Mutations at the interface of a nanobody and a MarR family regulator

Target, a MarR family transcriptional regulator from a Candidatus Woesearchaeota archaeon: MNTSFVLKIIKLYSTDISLAFTILEISKKSRLSYNAAHRTVQALVKQGILSIKKIGPVSQVSLVKNPTSYSYLMLANADNARDNDSLVKKIEGIWERKEDKH

Starting nanobody: QVQLVESGGGLVQPGRSLRLSCAASGYTISNAFTAWYRQAPGKQRELVASIVGDDFINYADSVKGRFTISRDNGKNTVYLQMNSLKPEDTAVYYCNVAVGKYWGQGTQVTVSS

Backbone model:
Amino acid sequence: MNTSFVLKIIKLYSTDISLAFTILEISKKSRLSYNAAHRTVQALVKQGILSIKKIGPVSQVSLVKNPTSYSYLMLANADNARDNDSLVKKIEGIWERKEDKH
Amino acid sequence: QVQLVESGGGLVQPGRSLRLSCAASGYTISNAFTAWYRQAPGKQRELVASIVGDDFINYADSVKGRFTISRDNGKNTVYLQMNSLKPEDTAVYYCNVAVGKYWGQGTQVTVSS
């Protein structure tokens, strides 16, 4: 899992945590290829950070409103990741543990 | 057009308090990630406090216990209450909405004897 891709996608929800996007919209707005966006969204859904709801032929991707998702928003603030070292370590630890529990 | 206007800065003696305000227009901040940053001369800009959702709040270690971030959605305004001010808190304070996207022009806080 590419941490940079995760943060680019999560950042999209910083404008309004109630937004929903299609994967194509995420790809365009985060400047990721469609396949990279798709894989990253699926991984975040597996981690319980994003959710997908199918509305007709289109899948809508929303932020799950919980402390873990909000911590990712705080980490997405790249200028301040180093200044909040304890939060960065908590997020990296959570991510690593979830990747290990397949 | 999104505008963020910071106010409440000034010159104060160590140990005193200031309350900063960031009033937003052209944008509803209730569901947005919102943060206060500061930048001292010759230093990189650093996060001071952030708020998102139903009061999910984070503080820089250097201000924990002294500063409080809050949000008034009715006034579309974010506040930073700064207590027990130290000379090290001297900086220009900036309001940020939507992780790095919208910034105010900053307000100077100077803590000096």
């Amino acid at each position: 899992m590419n941490t940079s891709f995760v943060l680019k996608i999560i950042k999209l929800y910083s404008t309004d945590i109630s937004l929903a996007f299609t994967i194509l919209e995420i790809s365009k707005k985060s400047r990721l290829s469609y396949n990279a966006a798709h894989r990253t969204v699926q991984a975040l859904v597996k981690q319980g950070i994003l959710s997908i709801k199918k509305i007709g032929p289109v899948s809508q991707v929303s932020l799950v409103k919980n402390p873990t998702s909000y911590s990712y928003l705080m980490l997405a603030n790249a200028d301040n990741a180093r200044d909040n070292d304890s939060l960065v370590k908590k997020i990296e630890g959570i991510w690593e543990r979830k990747e290990d529990k397949h | 057009q999104v505008q963020l206007v910071e106010s409440g800065g000034g010159l104060v003696q160590p140990g005193r308090s200031l309350r900063l305000s960031c009033a937003a227009s052209g944008y509803t901040i209730s569901n947005a990630f919102t943060a206060w940053y500061r930048q001292a001369p010759g230093k990189q800009r650093e996060l001071v406090a952030s708020i998102v959702g139903d009061d999910f709040i984070n503080y820089a270690d250097s201000v924990k216990g002294r500063f409080t971030i809050s949000r008034d959605n009715g006034k579309n305004t974010v506040y930073l209450q700064m207590n027990s001010l130290k000379p090290e808190d001297t900086a220009v304070y900036y309001c940020n909405v939507a992780v790095g996207k919208y910034w105010g022009q900053g307000t100077q806080v100077t803590v000096s004897s």

The site comprised target helix residues K11, S14, P67, Y70, S71, L73, M74, A76, N77, N80 and A81, and loop residues T15, D16, I17 and S18. Both chains are numbered sequentially, without an antibody numbering scheme. All structures and binding effects were computed, not measured. Each mutant was made from and compared with the best design so far, called the reference, and all mutations were in the nanobody.

The first mutant combined S50->D and F56->L in CDR2. S50 had grazed target M74, while F56 lay against target P67, Y70 and M74. Predicted affinity fell sharply. In a shifted pose, D50 contacted M74 and hydrogen-bonded to target N77, and L56 lost P67. A charge beside methionine and the missing ring may both have been costly.

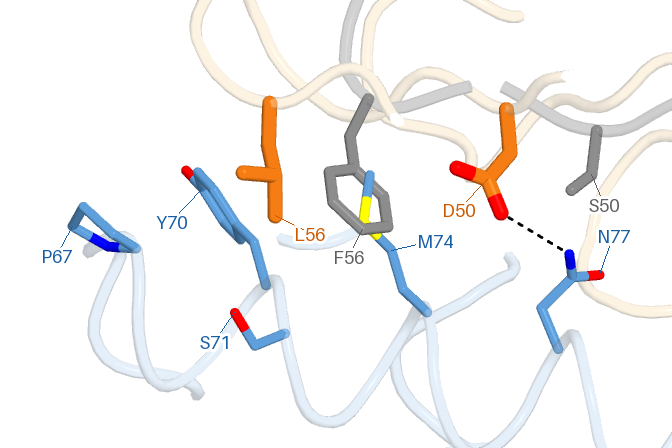
S50->D and F56->L with target P67, Y70, S71, M74 and N77, showing old side chains in gray, new ones in orange and target residues in blue. These views use one predicted model apiece and draw its polar contacts as dashes; the description keeps to bonds found in a majority of the models.

G53->S added a side chain where CDR2 lightly brushed target I17 and Y70. The predicted effect was negative. The pose moved, S53 only skimmed Y70, and nanobody F56 reached target S71. A small hydroxyl probably offered little to this largely nonpolar patch.

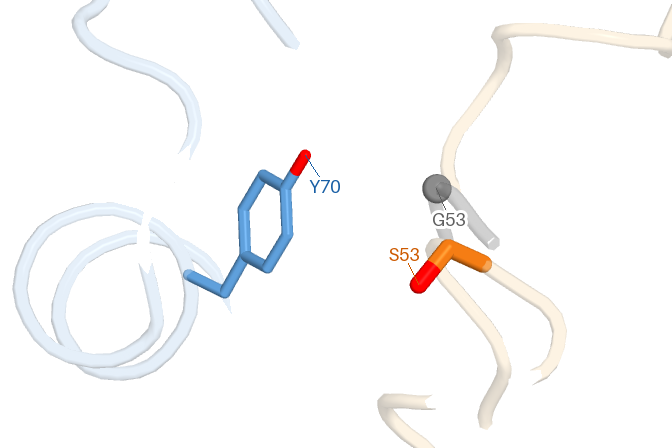
G53->S near target Y70, with the old binder overlaid on the new pose.

F56->W enlarged the ring that rested on target P67, Y70 and M74. This mutant was predicted to bind more weakly. W56 kept P67 and Y70 but exchanged M74 for target W95, E96 and R97. Backbone hydrogen bonds formed elsewhere, while nanobody N31 and V99 lost bonds to target S18 and S14, respectively. The larger ring seems to have displaced the nanobody.

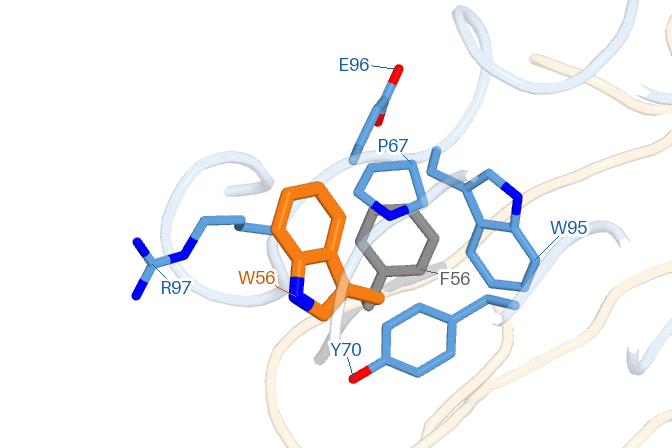
F56->W with target P67, Y70, W95, E96 and R97, the old binder overlaid on the new pose.

G53->S was then paired with Y59->A, also in CDR2. G53 had been at the fringe of target I17 and Y70, and Y59 had no consistent target contact. The pair was computed to be unfavorable. S53 again skimmed Y70, A59 made no steady contact, and nanobody V52 gained target L73. The serine could account for the loss, having been unfavorable alone.

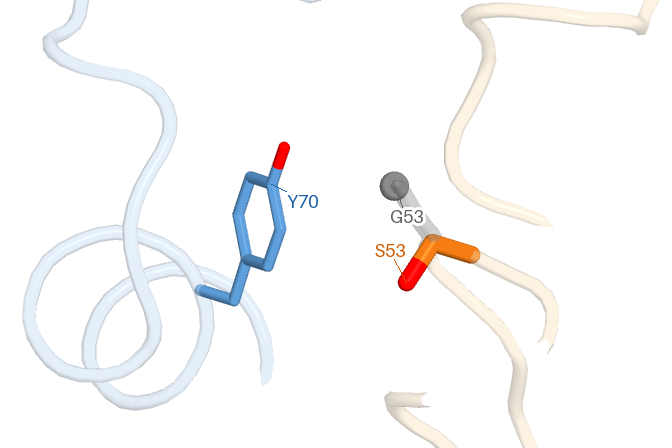
G53->S beside target Y70, with the old binder superposed on the new pose.

S50->N placed an amide where serine had just reached target M74. Predicted affinity dropped. N50 made fuller contact with M74, but may have buried a polar group against a side chain that is a poor hydrogen-bonding partner.

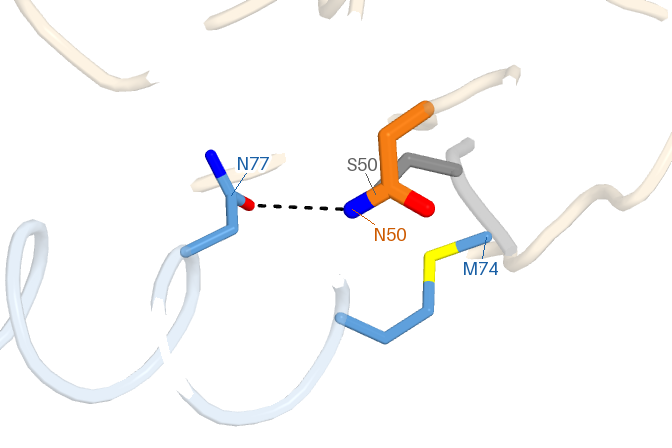
S50->N with target M74 and N77.

N58->Y put an aromatic ring at another CDR2 position contacting target M74. Predicted binding was essentially unchanged, and the starting design remained the reference. Y58 also lay against M74, so extra bulk alone apparently brought no benefit.

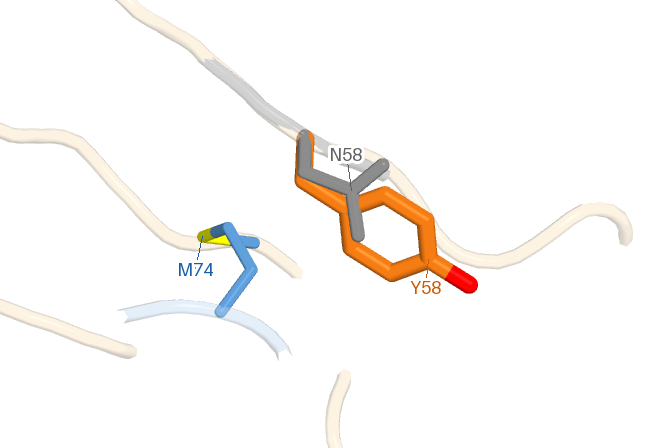
N58->Y at target M74, with the old binder overlaid on the new pose.

The next mutant carried Y27->D in CDR1 and G53->V. Y27 had rested on target T15 and hydrogen-bonded to its backbone, whereas G53 had only brushed target I17 and Y70. The predicted effect was positive, and this mutant became the reference. D27 had no steady contact, but V53 settled against Y70. Nanobody A32, V52 and F56 gained target T15, L73 and S71, respectively. Valine plausibly supplied nonpolar surface that serine lacked, although neither mutation was tested alone.

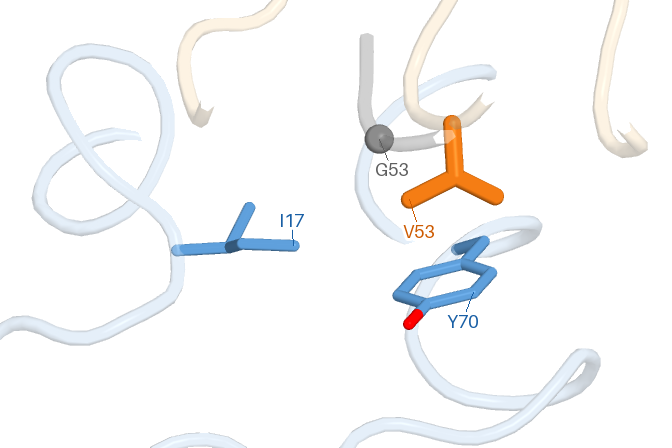
G53->V with target I17 and Y70.

F33->P altered a CDR1 residue that touched target S14, M74 and N77 and shared a backbone hydrogen bond with S14. The mutant was predicted to bind much more weakly. P33 contacted S14 and target L73 but lost M74, N77 and the bond, and nanobody V52 and V99 also lost contacts. Proline lacks both the aromatic ring and a backbone NH, and either absence could have mattered.

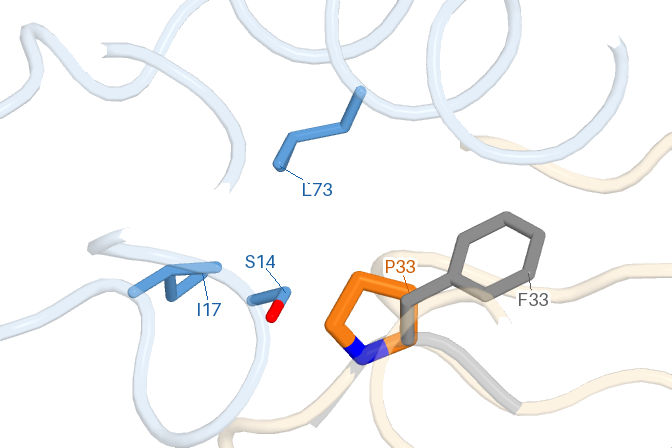
F33->P with target S14, I17 and L73, the old binder overlaid on the new pose.

N58->S was combined with G100->S in CDR3. N58 had contacted target M74, and G100 had grazed target N80. Together they were expected to hurt binding. S58 retained M74 and S100 hydrogen-bonded to N80. The contacts did not explain the loss, but the new bond evidently did not ensure a predicted gain.

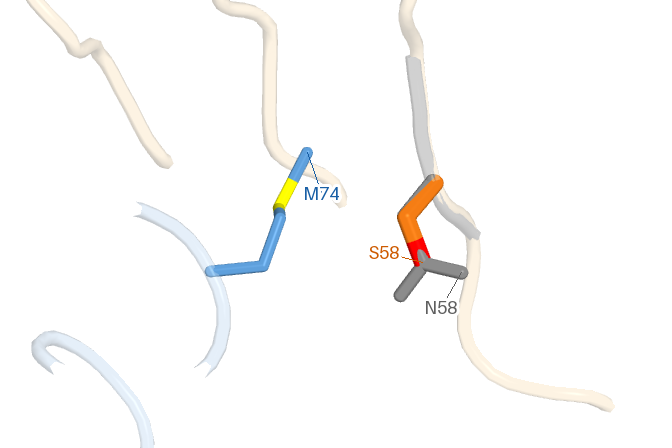
N58->S at target M74, with the old binder superposed on the new pose.

F33->W and S50->R enlarged two residues that both touched target M74 in the reference, with F33 also meeting target S14 and N77. The predicted effect was strongly negative. The complex could not be modelled reliably, so crowding around M74 was only a possible explanation.

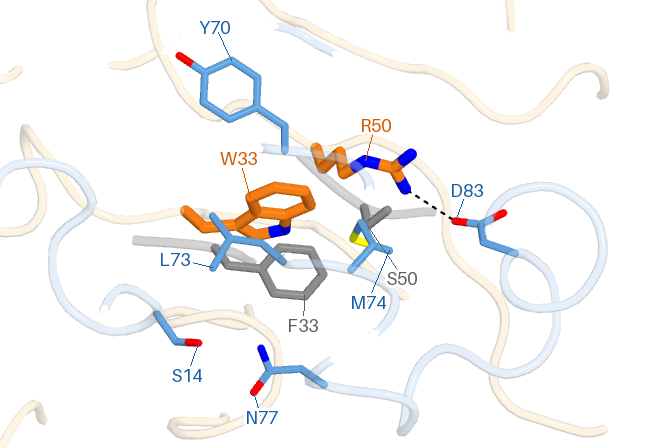
F33->W and S50->R with target S14, Y70, L73, M74, N77 and D83.

F33->G removed the side chain that spanned target S14, M74 and N77. Predicted affinity fell steeply. G33 kept the backbone bond to S14 but none of the packing. The pose shifted, and despite new contacts elsewhere, nanobody S50 lost M74 and V99 lost its bond to S14. The backbone bond at position 33 thus appeared insufficient without the ring.

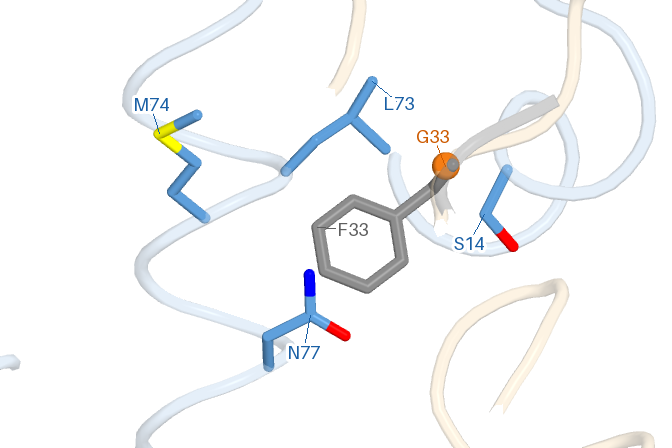
F33->G with target S14, L73, M74 and N77.

N58->L replaced the amide lying against target M74 with a hydrocarbon of similar size. Predicted affinity rose, and the mutant was adopted as the reference. L58 kept the M74 contact in a shifted pose. A compact nonpolar side chain probably matched methionine better than polar asparagine or the larger, hydroxyl-bearing tyrosine.

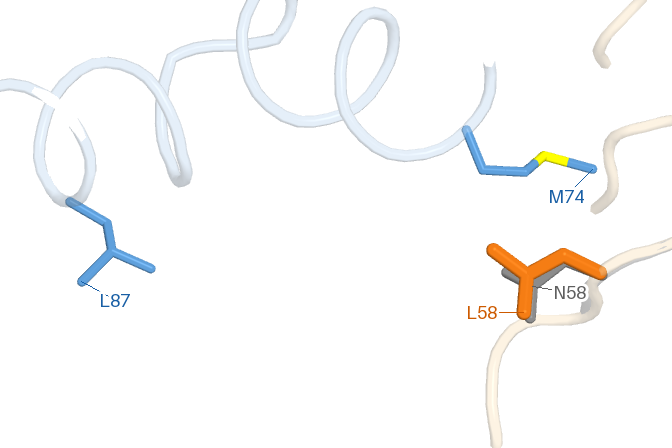
N58->L with target M74 and L87.

N31->T and A32->N changed adjacent CDR1 residues. N31 had contacted and hydrogen-bonded to target D16 and paired its backbone with target I17, while A32 sat against target T15. The combination was computed to be highly unfavorable. No dependable binding arrangement emerged. Losing the amide at 31 or adding bulk at 32 might have disrupted the fit to the target loop.

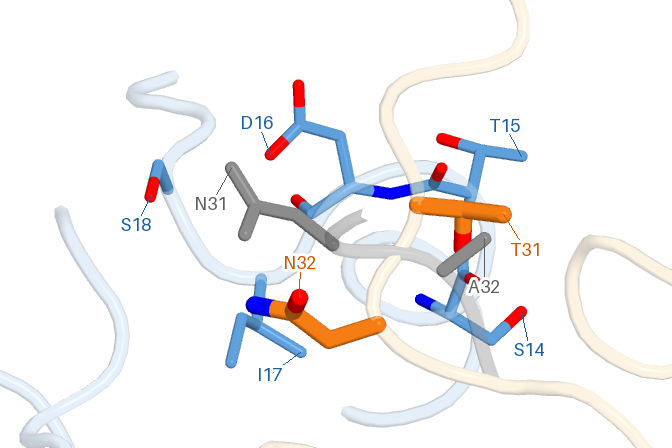
N31->T and A32->N with target S14, T15, D16, I17 and S18, the mutant overlaid on the earlier design's pose.

A32->D by itself exchanged the methyl group on target T15 for a carboxylate-bearing side chain. It was expected to hurt binding severely. The placement of the nanobody was again uncertain. Limited room would fit both mutants at this position, and repulsion from target D16 may have added to the cost here.

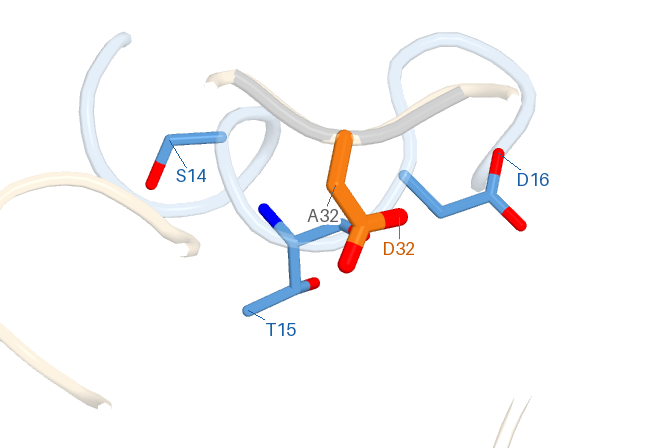
A32->D with target S14, T15 and D16, the mutant overlaid on the earlier design's pose.

I51->Y changed a CDR2 residue with only marginal contact to target M74. Far weaker binding was predicted. The pose moved and Y51 had no stable target contact. So small a lost contact hardly explained the result. This position usually faces the nanobody core, where tyrosine could have distorted the support for CDR2.

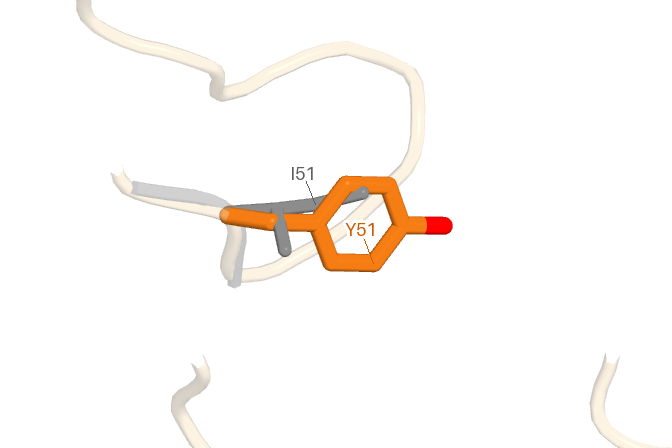
I51->Y with the old binder overlaid on the new pose and no target residue near enough to draw.

G100->A added a methyl group where CDR3 had skimmed target N80. The predicted effect was negative. A100 contacted N80, but the pose shifted and nanobody V99 traded N80 for target A76. Since the mutant containing S100 also fared worse, this position may need the small size or backbone freedom of glycine.

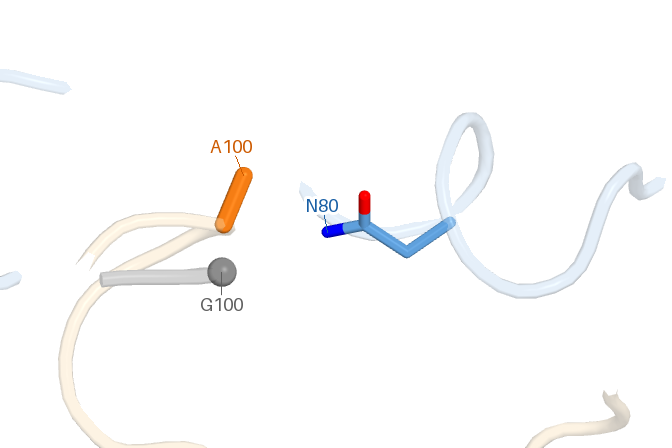
G100->A with target N80.

F33->L substituted an aliphatic side chain for the ring contacting target S14, M74 and N77. Predicted affinity fell by a large margin. L33 kept those contacts and the backbone bond to S14, and added target L73, in a shifted pose. The contacts gave no clear reason, though the flat shape of phenylalanine may matter beyond its hydrophobicity.

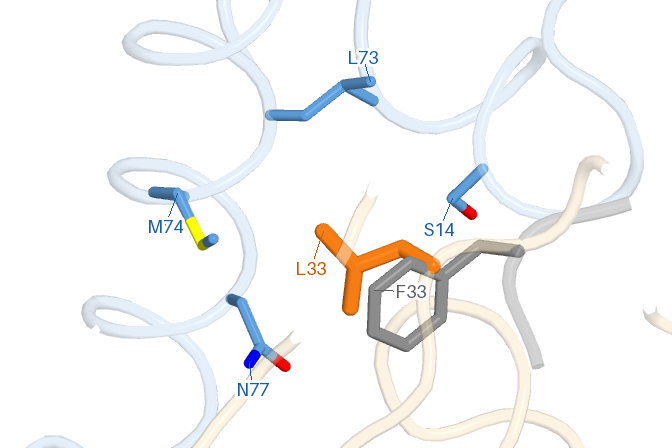
F33->L with target S14, L73, M74 and N77.

The best design carried Y27->D, G53->V and N58->L. It was predicted to bind much more tightly than the starting nanobody, and its interface was modelled with confidence.

Final nanobody: QVQLVESGGGLVQPGRSLRLSCAASGDTISNAFTAWYRQAPGKQRELVASIVVDDFILYADSVKGRFTISRDNGKNTVYLQMNSLKPEDTAVYYCNVAVGKYWGQGTQVTVSS

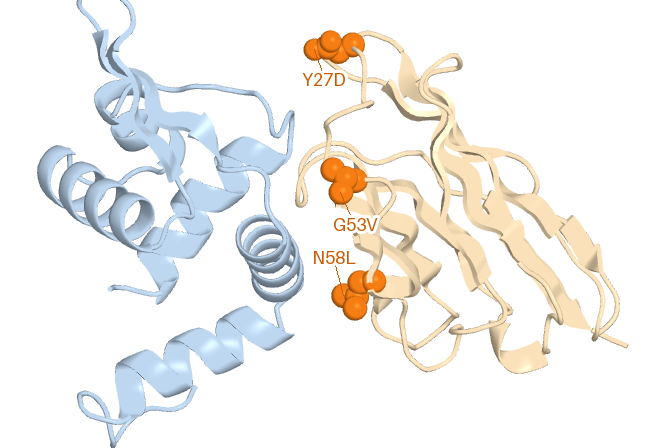
The final complex, with the target in pale blue, the nanobody in pale orange and side chains differing from the start as orange spheres.

The predictions favored a binder that paired with the target's S14 to I17 stretch and covered the helical face around Y70 and M74. Along that stretch, nanobody N31 hydrogen-bonded to D16 and the I17 backbone, a small A32 fitted against T15, and F33 and V99 bonded to S14. Phenylalanine at 33 bridged the two regions, and every mutant replacing it was predicted to be far weaker. On the helical face, the preferred nanobody side chains were nonpolar and moderate in size: V52, V53, F56 and L58. Framework Y37 supplied a hydrogen bond to target N77, although it was never varied.

The predictions also favored retaining a small S50, isoleucine at 51 and glycine at 100, whereas Y27 could be given up, at least alongside V53. They argued against larger polar or charged residues at 32 and 50, serine at 53, tryptophan at 56, and treating an added contact or hydrogen bond as sufficient evidence of improvement.